An exposed strand edge, a greasy helix face and loops that mix polar and nonpolar side chains pose a varied chemical problem: a binder has to satisfy backbone hydrogen bonds and cover hydrophobic surface without stranding polar groups. The target offering this site was the gamma subunit of a bacterial 2-oxoglutarate/2-oxoacid ferredoxin oxidoreductase.

Target sequence: MTHETVFSGFGGQGVLTMGMILGYAAIFEGKEVTWMPSYGPEMRGGTANCITIVSDEMISSPIISKFDTVVALNQPSIDKFEKAVKPGGNILYDTTTTLKPPTRSDIHIYSLPAGDIAVELKNTKVLNMIMLGAFIKITNVVSVESIWKGLQSVLPERYHKLIPLNQEAFMRGYNAVNVDSAVLI

Starting minibinder, 93 residues: MSLEEIKEKLAENVNEALKQYGVDKTISESQIRLEGVEKGGSFKISLEAENSDVILKTEPAKNEPDIIQAKLTITSKKTGEEQVIYYMYNMKQ

Computed backbone of the complex, before any changes:
Amino acid sequence: MTHETVFSGFGGQGVLTMGMILGYAAIFEGKEVTWMPSYGPEMRGGTANCITIVSDEMISSPIISKFDTVVALNQPSIDKFEKAVKPGGNILYDTTTTLKPPTRSDIHIYSLPAGDIAVELKNTKVLNMIMLGAFIKITNVVSVESIWKGLQSVLPERYHKLIPLNQEAFMRGYNAVNVDSAVLI
Amino acid sequence: MSLEEIKEKLAENVNEALKQYGVDKTISESQIRLEGVEKGGSFKISLEAENSDVILKTEPAKNEPDIIQAKLTITSKKTGEEQVIYYMYNMKQ
């Protein structure tokens, strides 16, 4: 199994944290991980992304332009990365801030109102965990238990009292994902 | 993974990156030293390689119990932009 994911959103939305948590979770399962943080050309108020590759085999290519799953936290990420989903791959996006949803007929399209869920939890800083929960529901590339270990490894010690909130946010996203479109085969 | 398996895989990953960026250089596992390692020990890898377009640098990342991380930085000579790749391995059986 090899799963190539890009997480993409605005700077400050915790996109790099999503990729790190997934990476540590996969490492604790004994998988190979390559983790590639990046900021787009619009870094000053622009986009951030994180590519995380999880594999049971040797990861042999660091240059990735197509993905098994795209997780888009904002409209610019949809606009940039929808075309980069492999045929039969997945795109997952937040409906709260989306004006033009994905429309490709050859990929699976998933969504959830992650921004609305973050407001219900009274903490906009857990949007990334809500989206990560939906991602794990869709892909199942690692166990939820491994995500808990990854969260503890990645979150700075001063924020460890917020782990229960991040776990709740994750499970809210996990349970709220909608299938907008599925590829039949 | 054993330390020897990690050393072999890391050398393979770095060599693949060198190849994909067109840098005519190869490293061997013997250039990777793993010392003292299960209790927050350190490893050494240091590689700088380049062609007309890019500089590649490999170095250890965080020291964490049971986790080996190597950081590869690719820098464009034209723009100064950096791409960073972390290779991560678990030493625990």
């Amino acid at each position: 199994m090899t799963h190539e994911t890009v997480f993409s959103g605005f700077g400050g939305q915790g996109v790099l944290t999503m990729g790190m948590i997934l990476g540590y979770a996969a490492i604790f399962e004994g998988k190979e991980v390559t983790w590639m943080p990046s900021y787009g050309p619009e870094m000053r108020g622009g986009t951030a992304n994180c590519i995380t590759i999880v594999s049971d085999e040797m990861i042999s290519s660091p240059i990735i332009s197509k993905f098994d799953t795209v997780v888009a936290l904002n409209q610019p990420s949809i606009d940039k990365f929808e075309k980069a989903v492999k045929p039969g791959g997945n795109i997952l996006y937040d409906t709260t801030t989306t004006l033009k949803p994905p429309t490709r007929s050859d990929i699976h399209i998933y969504s959830l109102p992650a921004g609305d869920i973050a407001v219900e939890l009274k903490n906009t800083k857990v949007l990334n965990m809500i989206m990560l929960g939906a991602f794990i529901k869709i892909t199942n590339v690692v166990s939820v238990e491994s995500i808990w270990k990854g969260l503890q490894s990645v979150l700075p010690e001063r924020y460890h009292k917020l782990i229960p909130l991040n776990q709740e946010a994750f499970m809210r996203g996990y349970n709220a994902v909608n299938v907008d479109s599925a590829v039949l085969i | 993974m054993s330390l020897e398996e990690i050393k072999e895989k890391l050398a393979e990953n770095v060599n693949e990156a060198l190849k994909q960026y067109g840098v005519d250089k190869t490293i061997s596992e013997s250039q990777i030293r793993l010392e003292g390692v299960e209790k927050g020990g350190s490893f050494k890898i240091s590689l700088e390689a380049e062609n007309s377009d890019v500089i590649l640098k490999t170095e250890p990342a965080k020291n964490e119990p049971d986790i080996i991380q190597a950081k590869l930085t690719i820098t464009s000579k034209k723009t100064g932009e950096e791409q960073v790749i972390y290779y991560m391995y678990n030493m625990k059986q």

Every effect described here was judged from the interface of a predicted structure, so structures and outcomes alike were computed, not measured.

At the start, Tyr86 in the binder's fourth strand paired backbone to backbone with target Trp35, and binder Met88 did likewise with target Val33. Binder Ile67 covered the target's helical Tyr24, Ile27 and Phe28, while the binder's first helix lay along the target loop from Met58 to Ile63. Each candidate was compared with the working design, the best found up to that point.

The first candidate, E12R, was predicted to be advantageous. In the binder's first helix, arginine rested against target Met58 just as glutamate had, while binder Lys9 stopped packing against target Glu32. The mutation reversed a charge, but these contacts did not show why that helped. Arg12 entered the working design.

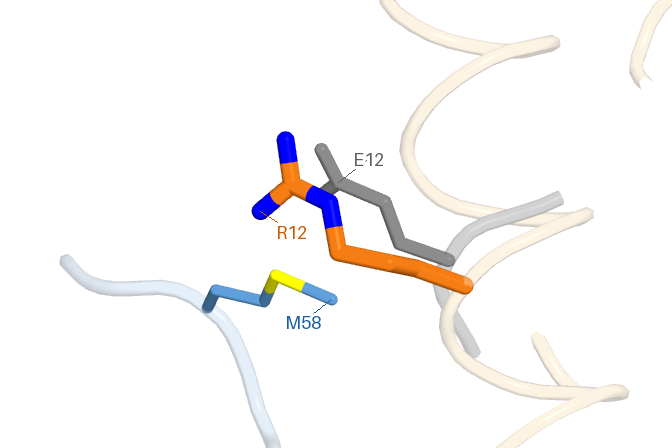
E12R beside target Met58, with the old side chain gray, the new one orange and the target in blue. Here and below, any dashes link polar atoms that lie close in one sampled model; the text counts only contacts that most of the models share.

E16S was predicted to be tolerated, with no real change. The binder's glutamate had only grazed target Ser60, Ser61 and Pro62, whereas the shorter serine hydrogen-bonded to the Ser60 backbone. An exposed hydrogen bond competes with water and may add little. The mutation was not kept.

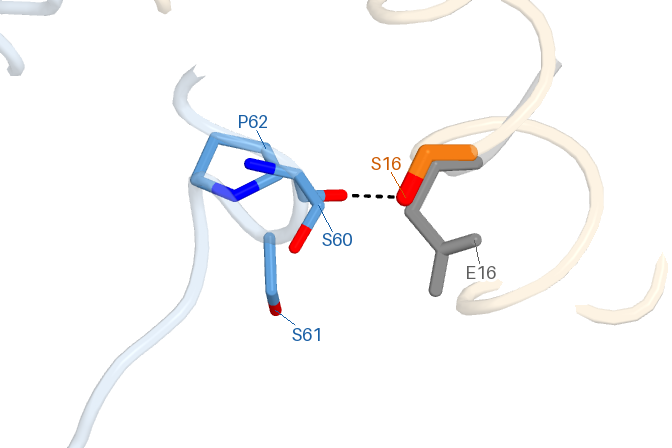
E16S with target Ser60, Ser61 and Pro62.

For V84M, the prediction was neutral too, and valine stayed. At this fourth-strand position both side chains merely brushed target Trp35, Met36 and Pro37, so methionine's extra reach brought no firmer packing.

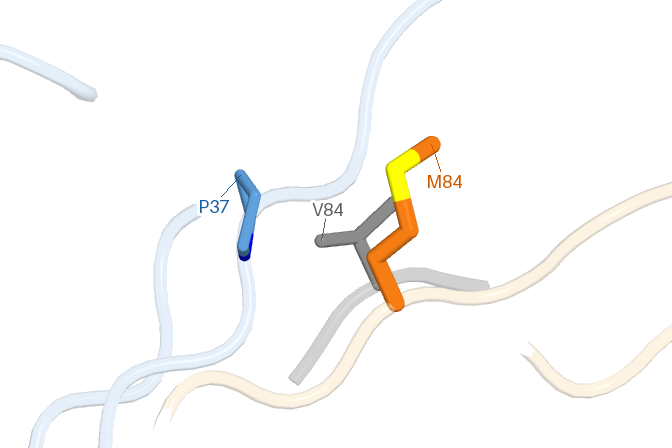
V84M near target Pro37.

Y87R, farther along that strand, was predicted to be damaging. The binder's tyrosine had lain against target Thr34. Arginine packed against Thr34 and target Ile59, hydrogen-bonding to the former and to the backbone of the latter, and binder Gln69 gained a hydrogen bond to target Tyr24. The added bonds apparently did not repay the loss of the ring, and tyrosine was retained.

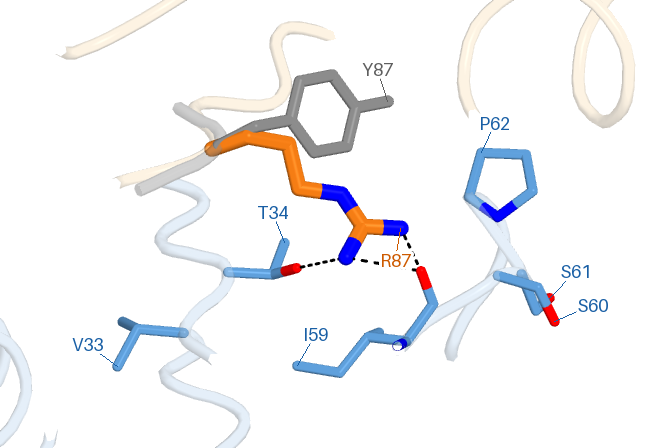
Y87R among target Val33, Thr34 and the loop from Ile59 to Pro62.

A candidate combining K62Y, E64S and Y87W was predicted to be tolerated, without benefit, and was set aside. In the binder's loop, position 62 lost its faint contact with target Tyr24, and position 64 lost both packing and a hydrogen bond there. Tryptophan preserved the contact with target Thr34, and binder Lys9 again leaned on target Glu32. The changes may each have been minor, or may have cancelled.

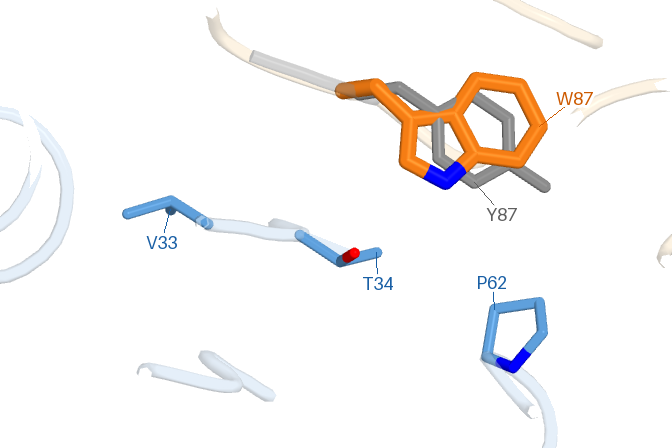
Y87W with target Val33, Thr34 and Pro62.

Removing a hydroxyl through Y89F was advantageous in the prediction. Either ring made only glancing contact with target Ile27, and the differences appeared elsewhere. Binder Glu64 now packed against target Phe28 and Ser153 and hydrogen-bonded to the serine, while binder Asn90 lost its bond to the Ile27 backbone. This suggested a small shift in how the binder sat. Phe89 was carried forward.

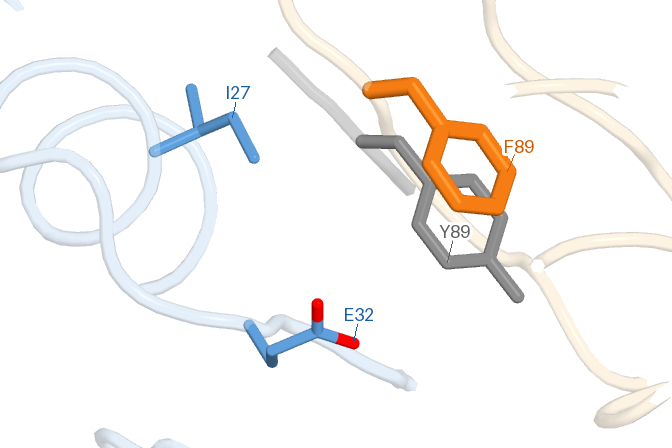
Y89F near target Ile27 and Glu32.

A49S was predicted to make no appreciable difference and was not adopted. Neither alanine nor serine at this site in the binder's first strand had any lasting contact with the target.

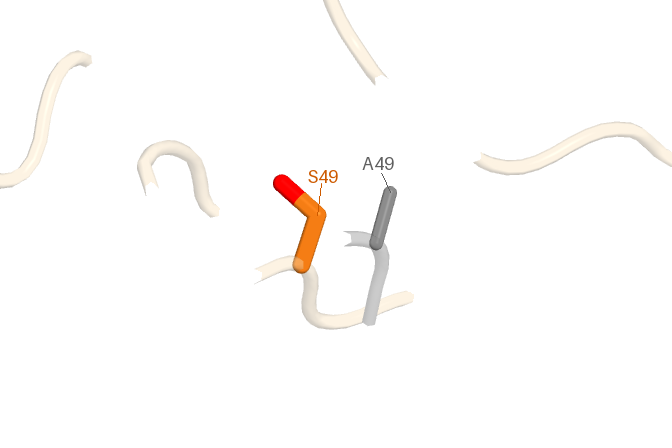
A49S, with no target residue close enough to be drawn.

Together, Y21W, K62T and E64L were predicted to be severely damaging. Binder Trp21 still met target Ile63, now joined by binder Gln83 and Ile85, and position 62 remained peripheral. Leucine at 64 kept contact with target Tyr24 and Ser153, but lost target Phe28 and could not hydrogen-bond to the serine. That bond was a plausible cost, although no single mutation could be blamed. The candidate was dropped.

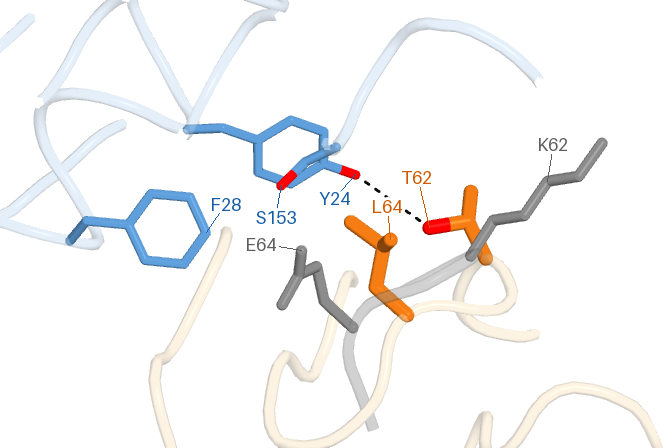
E64L and K62T with target Tyr24, Phe28 and Ser153.

The combination of R12I, Q20N and F89V was also rejected, with heavy damage predicted. Binder Ile12 stayed against target Met58, but the shorter amide at 20 lost target Pro62 while keeping target Ile63, which binder Ile85 also reached. Valine at 89 skimmed target Ile27 as the ring had, and binder Ile67 came away from target Tyr24. Either loss of packing could have mattered.

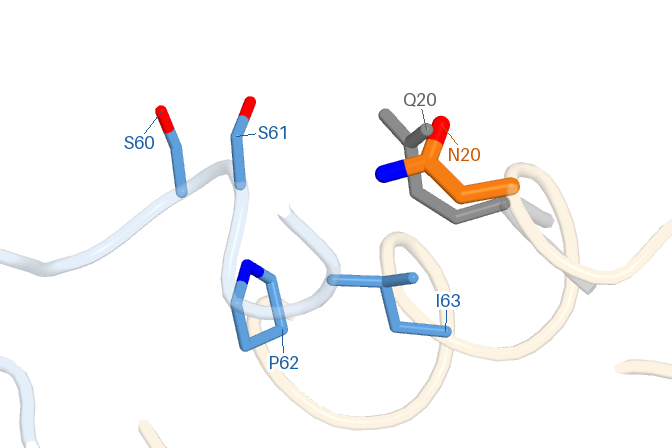
Q20N beside target Ser60, Ser61, Pro62 and Ile63.

On its own, Y21F was predicted to be strongly damaging, so tyrosine remained. Both rings, in the binder's first helix, rested on target Ile63. Binder Glu64 lost target Phe28, yet other contacts appeared, including the bond from binder Asn90 to the target Ile27 backbone. The contacts did not explain so large a penalty, though the missing hydroxyl suggested that this position preferred a polar tip.

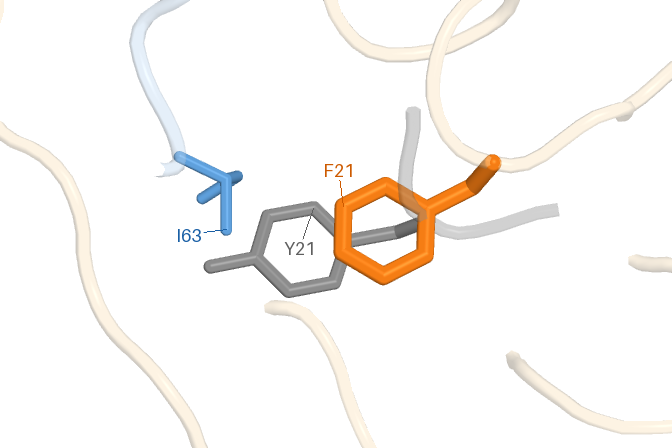
Y21F beside target Ile63.

The prediction for Y87M was likewise very damaging. Where the binder's tyrosine had packed against target Thr34, methionine only brushed that residue and target Val33, and a new contact between binder Ile85 and target Ile63 did not compensate. Read alongside arginine and tryptophan, this implied that a broad aromatic ring suited the strand surface better than a flexible chain. The working design stood.

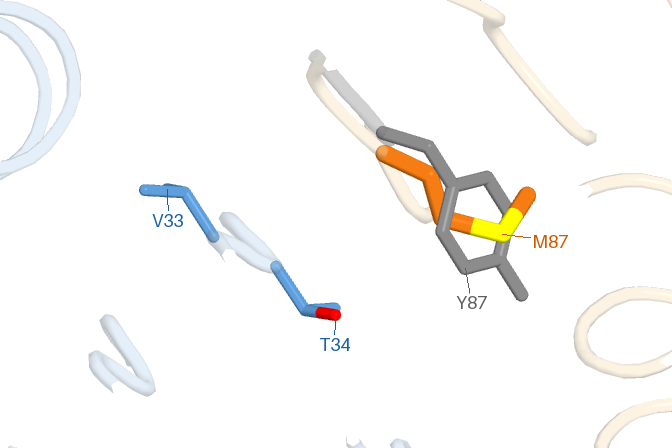
Y87M with target Val33 and Thr34.

A61L, Y86H and M88I, made together, were predicted to be highly damaging and were discarded. Binder Leu61 lost alanine's contact with target Tyr24. Histidine at 86 kept the backbone pairing and packing with target Trp35 but no longer reached target Pro37. Binder Met88 had spanned target Gly23, Tyr24, Ile27 and Val33, whereas the shorter, branched isoleucine met only Ile27. Binder Glu64 and Ile85 also lost contacts, so the penalty probably reflected thinner packing across the site.

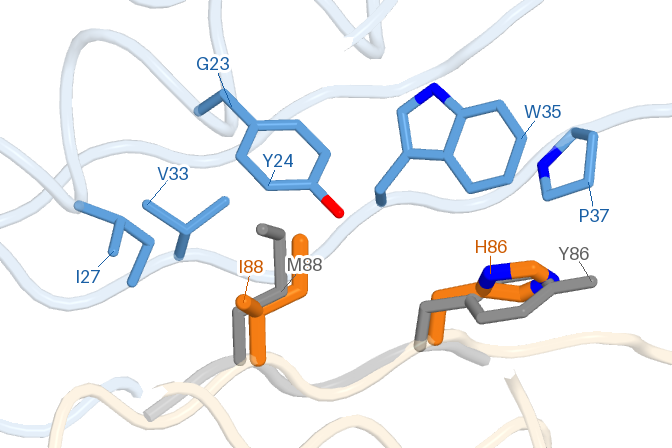
Y86H and M88I with target Gly23, Tyr24, Ile27, Val33, Trp35 and Pro37.

The candidate carrying E16A, Y21K and E64D was predicted to be strongly advantageous. Binder Ala16 kept contact with target Ser60, and binder Lys21, a hydrocarbon chain with a charged tip, kept contact with target Ile63. Aspartate at 64 gave up glutamate's packing against target Tyr24, Phe28 and Ser153 but preserved the hydrogen bond to the serine. Meanwhile binder Asn63, Gln83 and Ile85 settled against target Ser153, Ile63 and Thr34, respectively. The gain may have come from better overall seating and could not be assigned to one mutation. All three joined the working design.

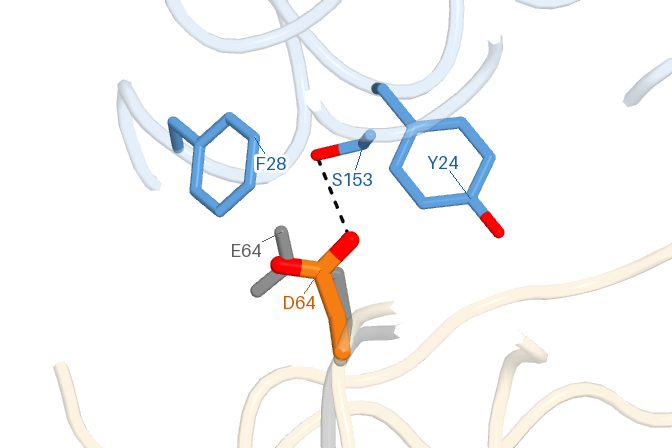
E64D with target Tyr24, Phe28 and Ser153.

N63S was predicted to be severely damaging. The binder's asparagine had nestled against target Ser153 and hydrogen-bonded to its backbone, whereas serine made no stable contact. Neighboring binder Asp64 lost its bond to Ser153 as well, although binder Gln69 gained one to target Tyr24. Asn63, which was kept, seemed to hold this loop against the target.

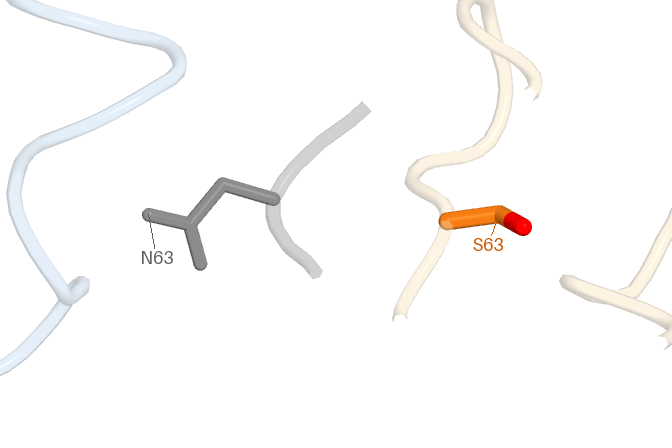
N63S, with the old binder laid onto the new pose and no target residue close enough to be drawn.

With A16M, K21F and D64I, the predicted damage was again large. Binder Met16 and Phe21 made only marginal contact with target Ser60 and Ile63, where their predecessors had packed. Isoleucine at 64 covered target Tyr24, Phe28 and Ser153, but the hydrogen bonds to Ser153 from binder positions 63 and 64 both vanished. The added hydrophobic contact apparently could not offset these losses, and none of the mutations was retained.

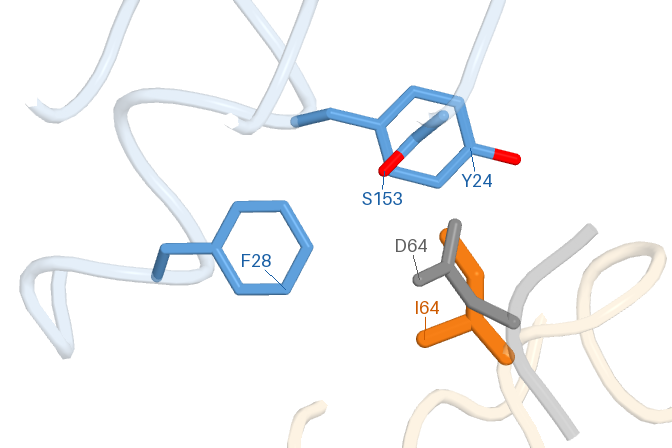
D64I with target Tyr24, Phe28 and Ser153.

I85Q was predicted to be damaging. The binder's isoleucine had bridged the target's strand and loop by touching Thr34, Met36, Pro62 and Ile63. Glutamine hydrogen-bonded to Thr34 and the Pro62 backbone but packed only against Met36. Even with a further bond from the binder's Tyr86 backbone to Thr34, polar contacts seemed a poor substitute for filling this largely nonpolar patch. Isoleucine stayed.

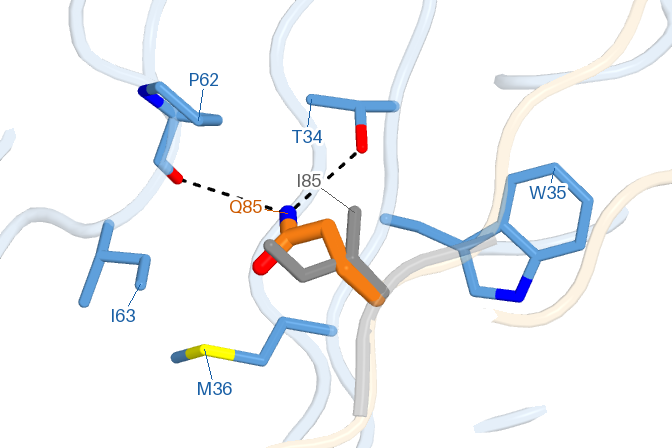
I85Q among target Thr34, Trp35, Met36, Pro62 and Ile63.

The best design overall carried E12R, E16A, Y21K, E64D and Y89F, a set predicted to be strongly advantageous over the start, with a confidently modelled interface.

Final sequence: MSLEEIKEKLARNVNAALKQKGVDKTISESQIRLEGVEKGGSFKISLEAENSDVILKTEPAKNDPDIIQAKLTITSKKTGEEQVIYYMFNMKQ

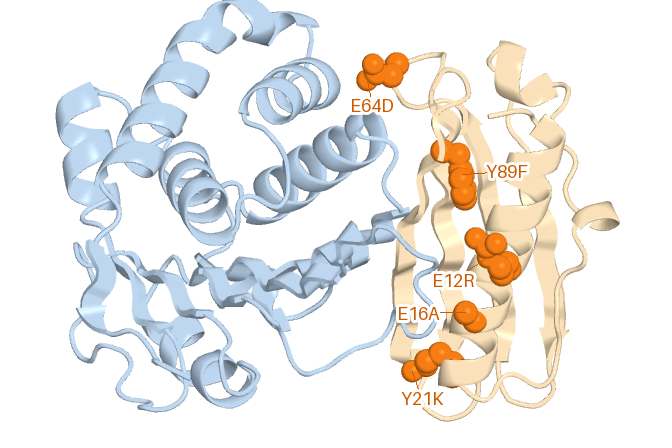
The whole final complex, with the target pale blue, the binder pale orange and side chains that differ from the start as orange spheres.

For this target, the predictions favored a binder strand paired with the target's Trp35 backbone and lined with hydrophobic side chains. That meant binder Ile85 in the patch around target Met36 and Pro62, binder Tyr86 over target Trp35 and Pro37, and an aromatic ring at 87 against target Thr34. Binder Met88 and Ile67 covered the target helix at Tyr24 and Ile27, and phenylalanine was preferred to tyrosine at binder position 89.

Around that core, the predictions favored binder Asn63 and Asp64 hydrogen-bonding to target Ser153, arginine at 12 against target Met58, and a polar-tipped side chain at 21 beside target Ile63, with alanine sufficient at 16. Support for the binder's Ala16, Lys21 and Asp64 came only as a group. The predictions disfavored shortening binder Asn63 or placing phenylalanine at 21, glutamine at 85 or a flexible chain at 87, as well as combinations that made 64 hydrophobic. Extra hydrogen bonds alone were no guarantee of better predicted binding.